# Editing a nanobody against a fungal TUDOR domain protein

The target is a hypervirulence associated protein TUDOR domain-containing protein from Dikarya, and the sequence used may be just one domain of it. The site spans several strands, a short helix and nearby loops, with mostly charged and polar side chains.

Target sequence: MPEDVKSKGGATIEKGDTVRAPYRGGKHEGQVEQIVTDEKQARNLDAKGASHAPAVVFHDQNNKKVAHKPETVTDVDKE

Starting nanobody (VHH): QLQLVESGGGLVQPGGSLRLSCEASGFDFSGSTMYWYRQAPGKQRELVAFIVSNGKANYADSVKGRFTISRDNAKNTVYLQMNSLRPEDTAIYYCVTNDDSSSSGRDYWGKGTPVTVSS

Predicted complex (target, then binder):
């Protein structure tokens, strides 16, 4: 599908997948809540991190809403 | 116009149960992620649970095994079944979404429904 968003390892990221991304000398893990492909939507996200489409949104282990570029994300459920 | 209306809060004794409902309108409910947050007096808002469009759910550690989030797309309603309630569950519970239609990225919050767990 043309809106497919690929992880670092090439997996198609879907809502509900467990993903892992680097953050400040560590890794953050959470379940995907949103996959944002619209640039205006990405700029308006109430989340820390990426502000450009495409973006993968989840809450990290500290309960903070974060957004990451898909190519920086490992899809734990599919890799 | 996007609206989120929570209901089902009230006063309950420890160990009791409540079921919260959130009726949603004005957006593509079935395609969106729905959240429950809560805020206790003097504390910051905290995520309680969310449910994505395919029905997968996620829970805060403090409520795992006691709370269940579910959705009914035919009724545009998300639920929070709260069992084994404790005094520390006392809070205002908010239904939240971020309507992922093409122009919105901001969180929308309902007015909240108060839950008090007390002897």
């Amino acid at each position: 599908m043309p809106e497919d968003v690929k992880s670092k390892g090439g997996a198609t990221i879907e809502k509900g997948d467990t993903v892992r991304a680097p953050y400040r000398g560590g890794k953050h893990e959470g379940q995907v809540e949103q996959i944002v492909t619209d640039e205006k939507q990405a700029r308006n996200l109430d989340a820390k991190g990426a502000s450009h489409a495409p973006a993968v949104v989840f809450h990290d282990q500290n309960n903070k809403k974060v957004a990451h570029k898909p190519e920086t994300v490992t899809d734990v459920d599919k890799e | 116009q996007l609206q989120l209306v929570e209901s089902g809060g009230g006063l309950v004794q420890p160990g009791g149960s409540l079921r919260l409902s959130c009726e949603a309108s004005g957006f593509d409910f079935s395609g969106s992620t729905m959240y429950w947050y809560r805020q206790a007096p003097g504390k910051q808002r905290e995520l309680v649970a969310f449910i994505v469009s395919n029905g997968k759910a996620n829970y805060a550690d403090s409520v795992k095994g006691r709370f269940t989030i579910s959705r009914d797309n035919a009724k545009n309603t998300v639920y929070l079944q709260m069992n084994s309630l404790r005094p520390e569950d006392t809070a205002i519970y908010y239904c939240v979404t971020n309507d992922d239609s093409s122009s919105s990225g901001r969180d929308y919050w309902g007015k909240g429904t108060p839950v008090t767990v007390s002897s």

Nothing here is measured in a lab: the structures are computed, and each effect is judged from the predicted interface. Numbering runs sequentially along each chain and follows no antibody scheme. Every edit is to the nanobody, and each round is compared with the baseline, the best design so far.

## Round 1: Ser102Leu + Arg106Tyr

In CDR3, Ser102 only grazes target Gln41, and Arg106 lightly brushes target Asn44 and Asp46. With both replaced, predicted affinity falls sharply, and the nanobody has no reliable placement. Greasier side chains may suit this polar edge poorly, but such faint contacts explain little, and neither edit can be blamed alone.

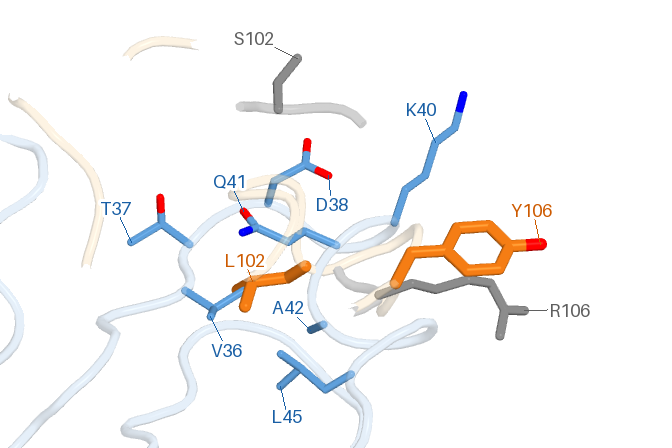
Ser102Leu + Arg106Tyr overlaid on the baseline pose near target Asp38, Lys40 and Gln41, with old side chains gray, new ones orange and target residues blue. Dashes in these pictures mark polar contacts in a single prediction; only those that persist from model to model count as bonds in the text.

## Round 2: Asp100Val

Asp100 in CDR3 forms a salt bridge with target Lys15. The valine variant ranks far worse and yields no trustworthy complex. A plausible reading is that this position needs some polarity, which valine's side chain lacks.

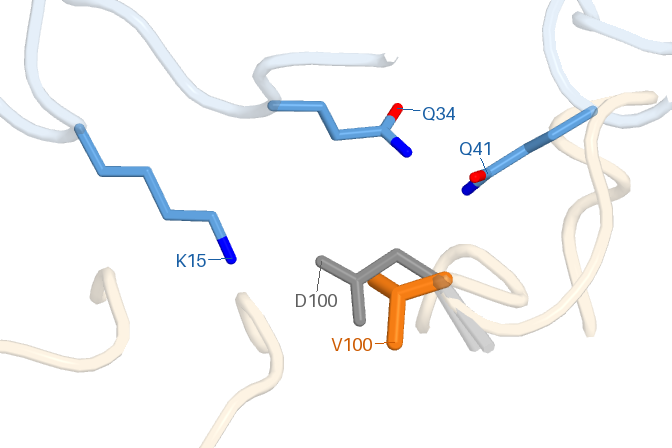
Asp100Val overlaid on the baseline pose beside target Lys15, Gln34 and Gln41.

## Round 3: Asn98Met

Asn98 in CDR3 lies against target Gln34 and hydrogen bonds to it. The modelled interface improves, and Asn98Met joins the baseline.

Methionine contacts both Gln34 and Val36 on the target, so its long, flexible side chain probably helps by reaching a small hydrophobic patch. Elsewhere, the binder's Ser101 gains a backbone hydrogen bond to target Gln41, and its Arg106 settles against target Asn44. The gain comes despite losing the salt bridge to target Lys15 and some packing on target Gln31.

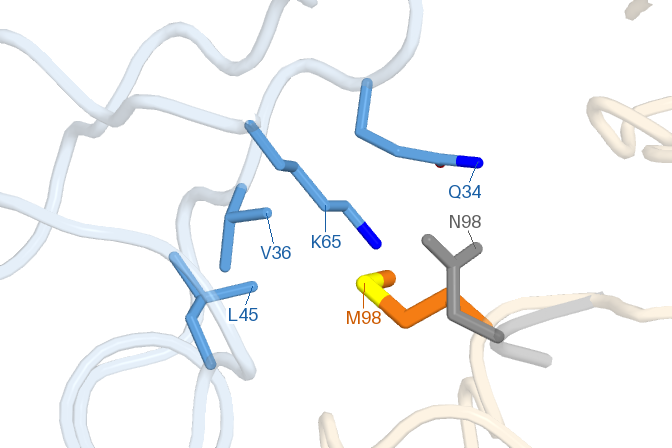
Asn98Met with target Gln34, Val36, Leu45 and Lys65.

## Round 4: Val52Ile + Met98Asp

Val52 in CDR2 rests on target Lys15 and Gly16, while Met98 covers target Gln34 and Val36. This pair is predicted to bind far worse, with no dependable pose. Aspartate likely puts a charge where nonpolar contact is preferred, though isoleucine's extra bulk could also contribute.

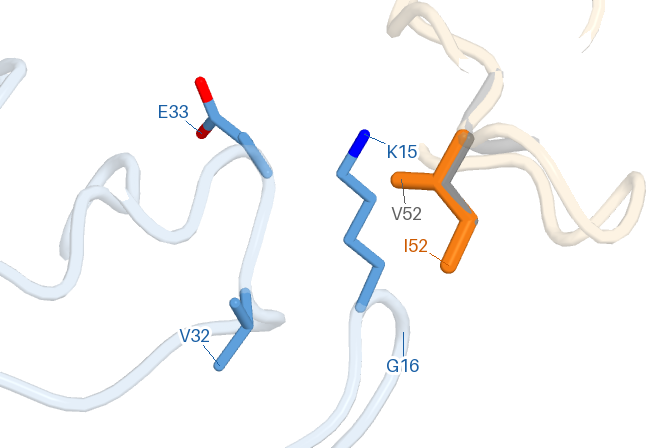
Val52Ile overlaid on the baseline pose near target Lys15, Gly16 and Glu33.

## Round 5: Thr33Tyr

Thr33 in CDR1 sits against target Glu33 and hydrogen bonds to its backbone. Tyrosine brings a large decrease in predicted affinity and leaves the binding pose uncertain. The ring is probably too big for a spot so close to the target's main chain.

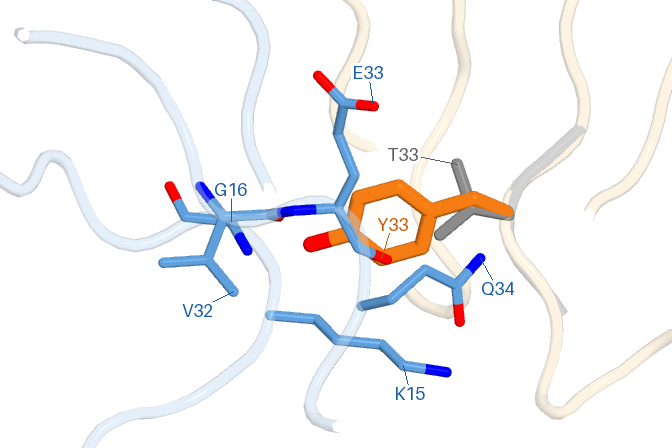
Thr33Tyr overlaid on the baseline pose beside target Val32, Glu33 and Gln34.

## Round 6: Gly31Glu + Phe50His

Gly31 in CDR1 uses its backbone to hydrogen bond with target Lys15, and Phe50 in CDR2 leans on target Glu33. The modelled interface deteriorates badly, and no new contacts can be read reliably. Adding a side chain at the glycine might disturb the loop, or the more polar histidine might pack poorly; the two effects cannot be separated.

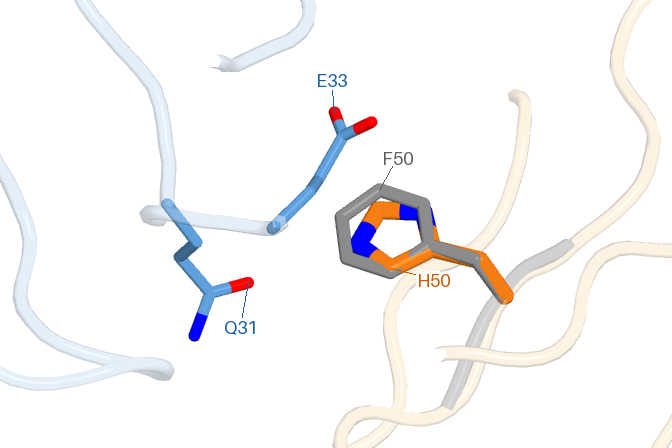
Phe50His overlaid on the baseline pose with target Gln31 and Glu33.

## Round 7: Ser102Arg

Ser102 now skims target Asp38, Lys40 and Gln41. Predicted affinity is essentially unchanged with arginine, so the baseline keeps serine. Arg102 makes only glancing contact with target Lys40, suggesting that this side chain contributes little to the interface.

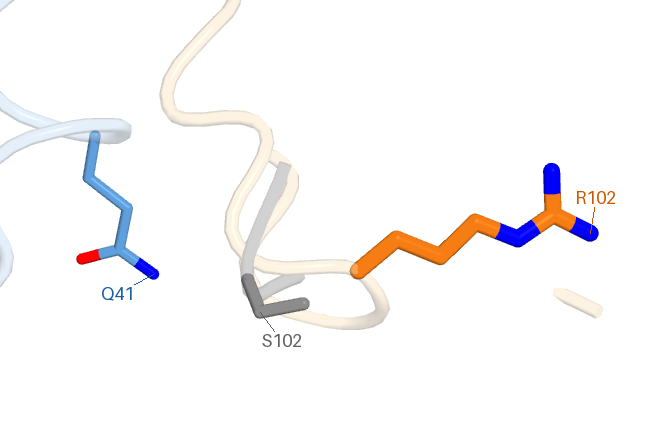
Ser102Arg near target Gln41.

## Round 8: Asn58Ser + Asp100Thr

Asn58 in CDR2 hydrogen bonds to target Gln31, and Asp100 now bonds to target Gln41 through both backbone and side chain. Predicted affinity rises, and both edits are carried forward.

Ser58 keeps the bond to target Gln31, while Thr100 rests against target Gln41. The binder's Phe50 regains contact with target Gln31. In CDR3, Ser103 meets target Lys40 and the Ser104 backbone bonds to target Asn44, although Ser101 loses its backbone bond. Compact polar side chains may let the loops settle better, but the credit belongs to the pair.

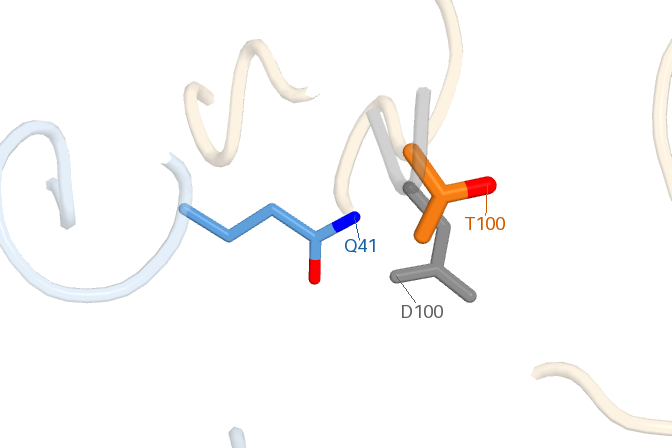
Asp100Thr beside target Gln41.

## Round 9: Thr33Leu

Thr33 still touches target Glu33 and bonds to its backbone. The leucine variant ranks far worse. It keeps the packing but cannot make the hydrogen bond. Some contacts appear elsewhere, yet the binder's Gly31 loses target Lys15 and its Met98 loses target Val36. Threonine's small size and hydroxyl both seem to help seat the nanobody.

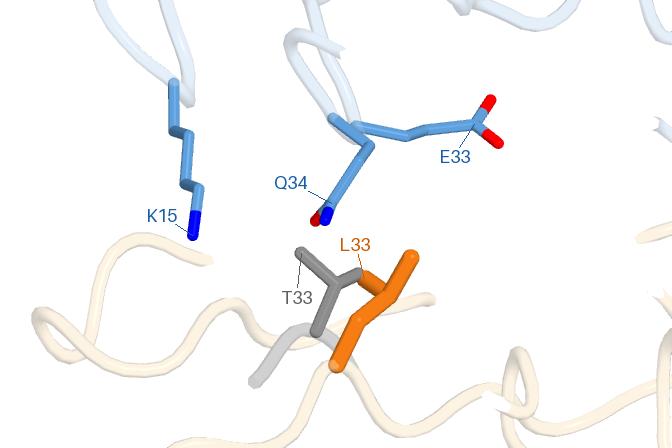
Thr33Leu with target Lys15, Glu33 and Gln34.

## Round 10: Tyr35Ser

Tyr35 in CDR1 lies against target Glu33 and hydrogen bonds to it and to target Gln34. The serine variant is predicted to bind better and becomes the baseline.

Ser35 has no persistent target contact. However, the binder's framework Leu47 gains a backbone hydrogen bond to target Asn63, and its Phe50 reaches target Val32, while its Asp107 loses packing on target Asp46. Removing the ring probably lets neighbouring surfaces fit more closely. A side chain can make hydrogen bonds and still be worth trimming.

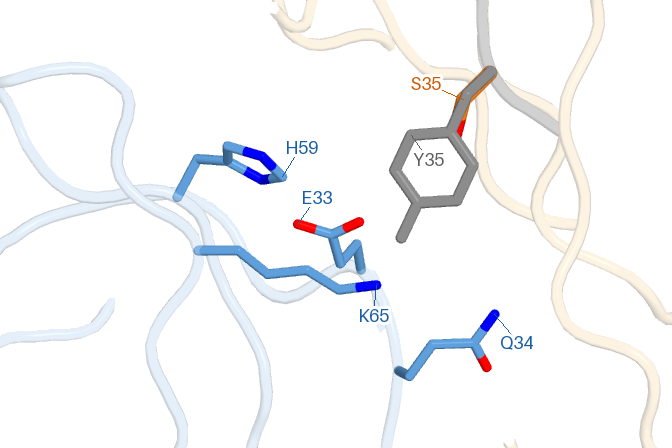
Tyr35Ser with target Glu33, Gln34, His59 and Lys65.

## Round 11: Phe50Asn

Phe50 now spans target Gln31, Val32 and Glu33. With asparagine, predicted affinity decreases. Asn50 hydrogen bonds to target Glu33, and the binder's Lys56 switches its salt bridge from target Asp17 to Asp77. The new bond apparently cannot replace a flat ring lying along the strand.

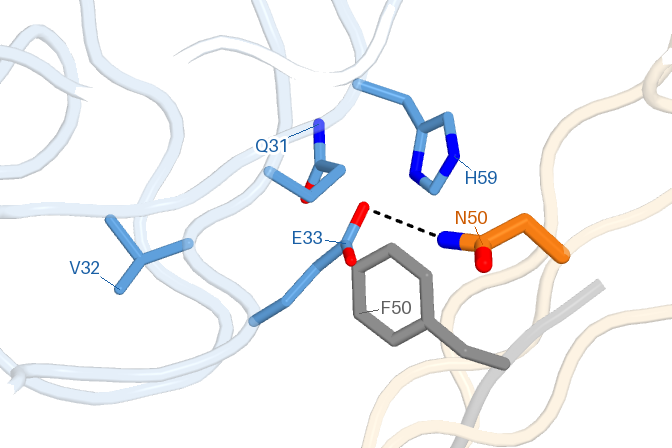
Phe50Asn with target Gln31, Val32, Glu33 and His59.

## Round 12: Val52Ile + Met98Asp

This pair returns on the newer baseline, where Val52 still contacts target Lys15 and Gly16, and Met98 target Gln34 and Val36. Again it ranks far worse, without a credible pose. Charge beside target Val36 remains a likely cause, though the edits are still not separated.

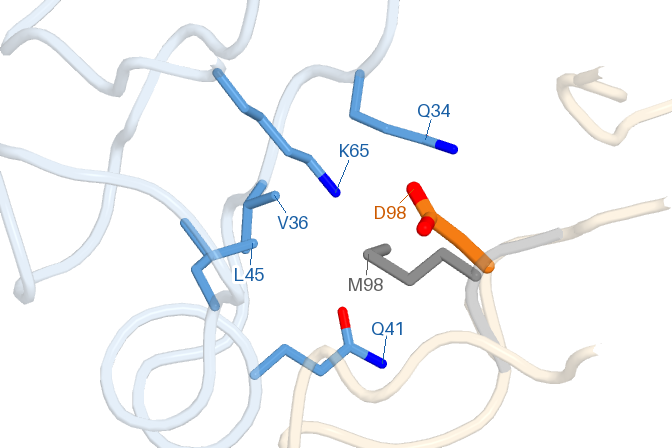
Met98Asp overlaid on the baseline pose near target Gln34, Val36 and Leu45.

## Round 13: Met98Leu + Asp107Ser

Met98 lies over target Gln34 and Val36. Asp107 in CDR3 forms a salt bridge with target Lys65 and a backbone hydrogen bond to target Asp46, whose negative charge sits close to its own. The modelled interface deteriorates severely, leaving the placement unresolved. Either the lost salt bridge or leucine's shorter, branched shape could be responsible.

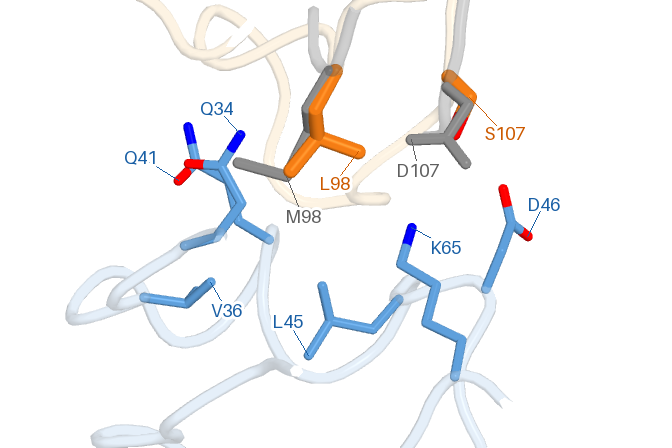
Met98Leu + Asp107Ser overlaid on the baseline pose with target Gln34, Val36, Asp46 and Lys65.

## Round 14: Thr33Pro

Thr33 retains its packing and its bond to the backbone of target Glu33. Predicted affinity falls steeply with proline, and no convincing complex emerges. Proline has no hydroxyl and constrains the main chain, so it probably cannot reproduce threonine's fit.

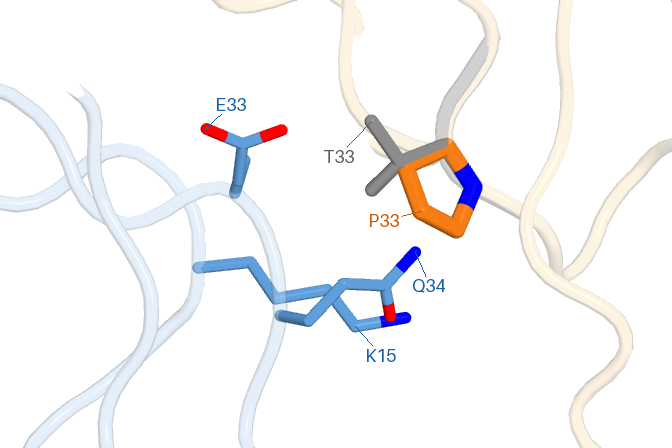
Thr33Pro overlaid on the baseline pose near target Lys15, Glu33 and Gln34.

## Round 15: Phe50Trp

Phe50 covers the target strand from Gln31 to Glu33. The tryptophan variant is predicted to bind far worse. Trp50 contacts only target Glu33, while the binder's Lys56 loses its salt bridge to target Asp17 and its Ser58 loses the bond to target Gln31. The larger ring likely pushes CDR2 out of position.

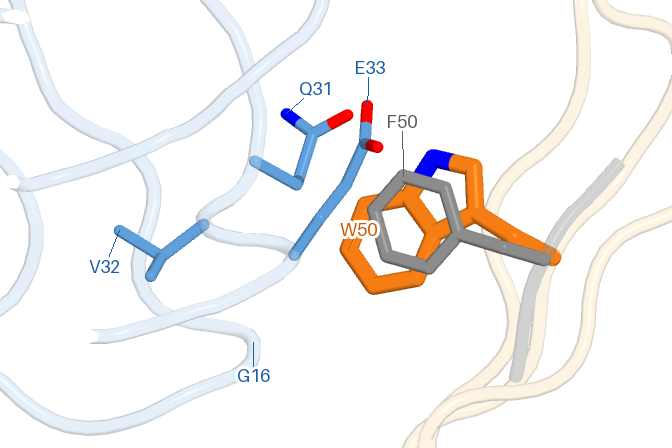
Phe50Trp with target Gly16, Gln31, Val32 and Glu33.

## Round 16: Phe50Tyr

This edit adds a hydroxyl to the ring that lies across target Gln31, Val32 and Glu33. The design ranks worse. Tyr50 bonds to the backbone of target Gln31 but packs only against target Glu33, on which the binder's Thr33 no longer packs. As with asparagine, a hydrogen bond seems a poor trade for broad contact.

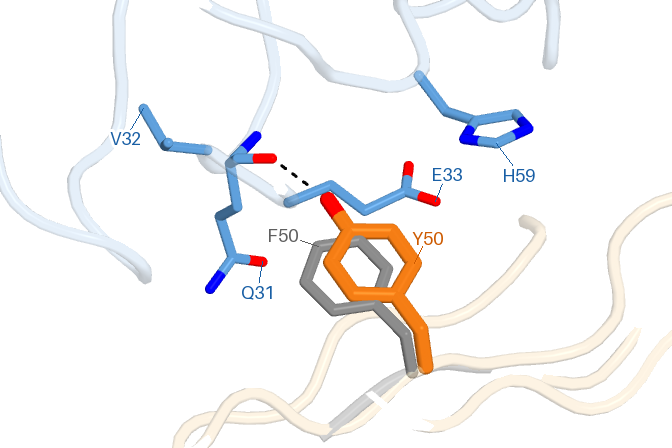
Phe50Tyr with target Gln31, Val32, Glu33 and His59.

## Round 17: Asp107Thr

Asp107 pairs with target Lys65 and bonds through its backbone to the like-charged target Asp46. Predicted affinity decreases greatly with threonine, and the pose is unreliable. The salt bridge probably outweighs any repulsion, which would also fit the result in round 13.

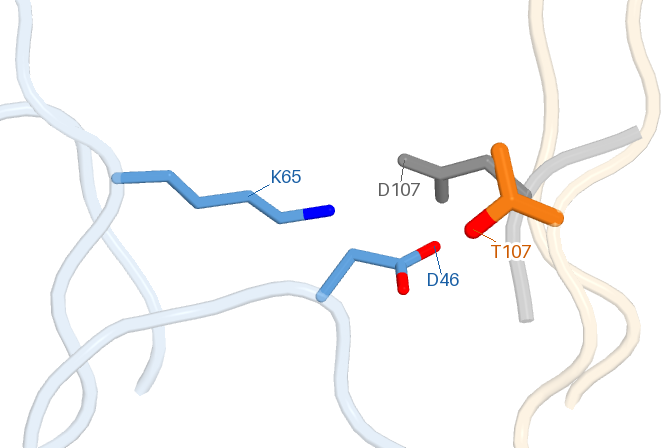
Asp107Thr overlaid on the baseline pose beside target Asp46 and Lys65.

## The resulting design and what the target wants

The best design comes from round 10 and carries Tyr35Ser + Asn58Ser + Asn98Met + Asp100Thr. It ranks far better than the start, and its interface is predicted with confidence.

Final sequence: QLQLVESGGGLVQPGGSLRLSCEASGFDFSGSTMSWYRQAPGKQRELVAFIVSNGKASYADSVKGRFTISRDNAKNTVYLQMNSLRPEDTAIYYCVTMDTSSSSGRDYWGKGTPVTVSS

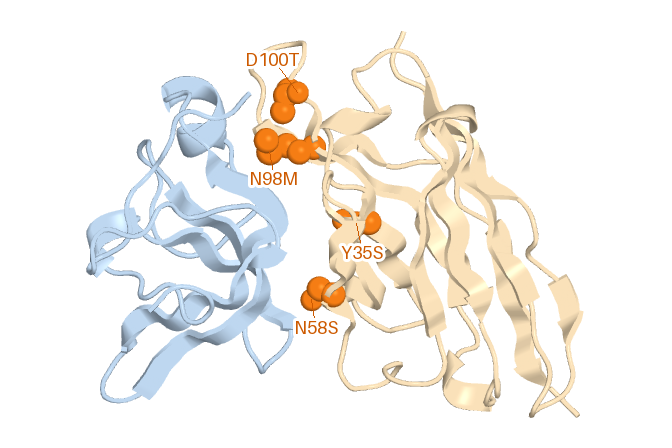
The whole final complex, with the target pale blue, the binder pale orange and the side chains from Tyr35Ser + Asn58Ser + Asn98Met + Asp100Thr as orange spheres.

The predictions favor a binder that fits closely along the target from Gln31 to Val36. On the nanobody, that means Thr33 with its small side chain bonding to the target backbone, Phe50 laying a plain aromatic ring along the strand, and Met98 reaching target Val36. They also favor a negative charge at binder position 107, opposite target Lys65.

Around that core, they favor a small residue at binder position 35 and the compact polar pair Ser58 and Thr100. The binder's Gly31 and Val52, which meet target Lys15, are sensible to keep, though neither is tested alone. The edits to avoid are bulk or proline at 33, a larger or more polar residue at 50, loss of the charge at 107, and probably a charge at 98 or a purely hydrophobic side chain at 100.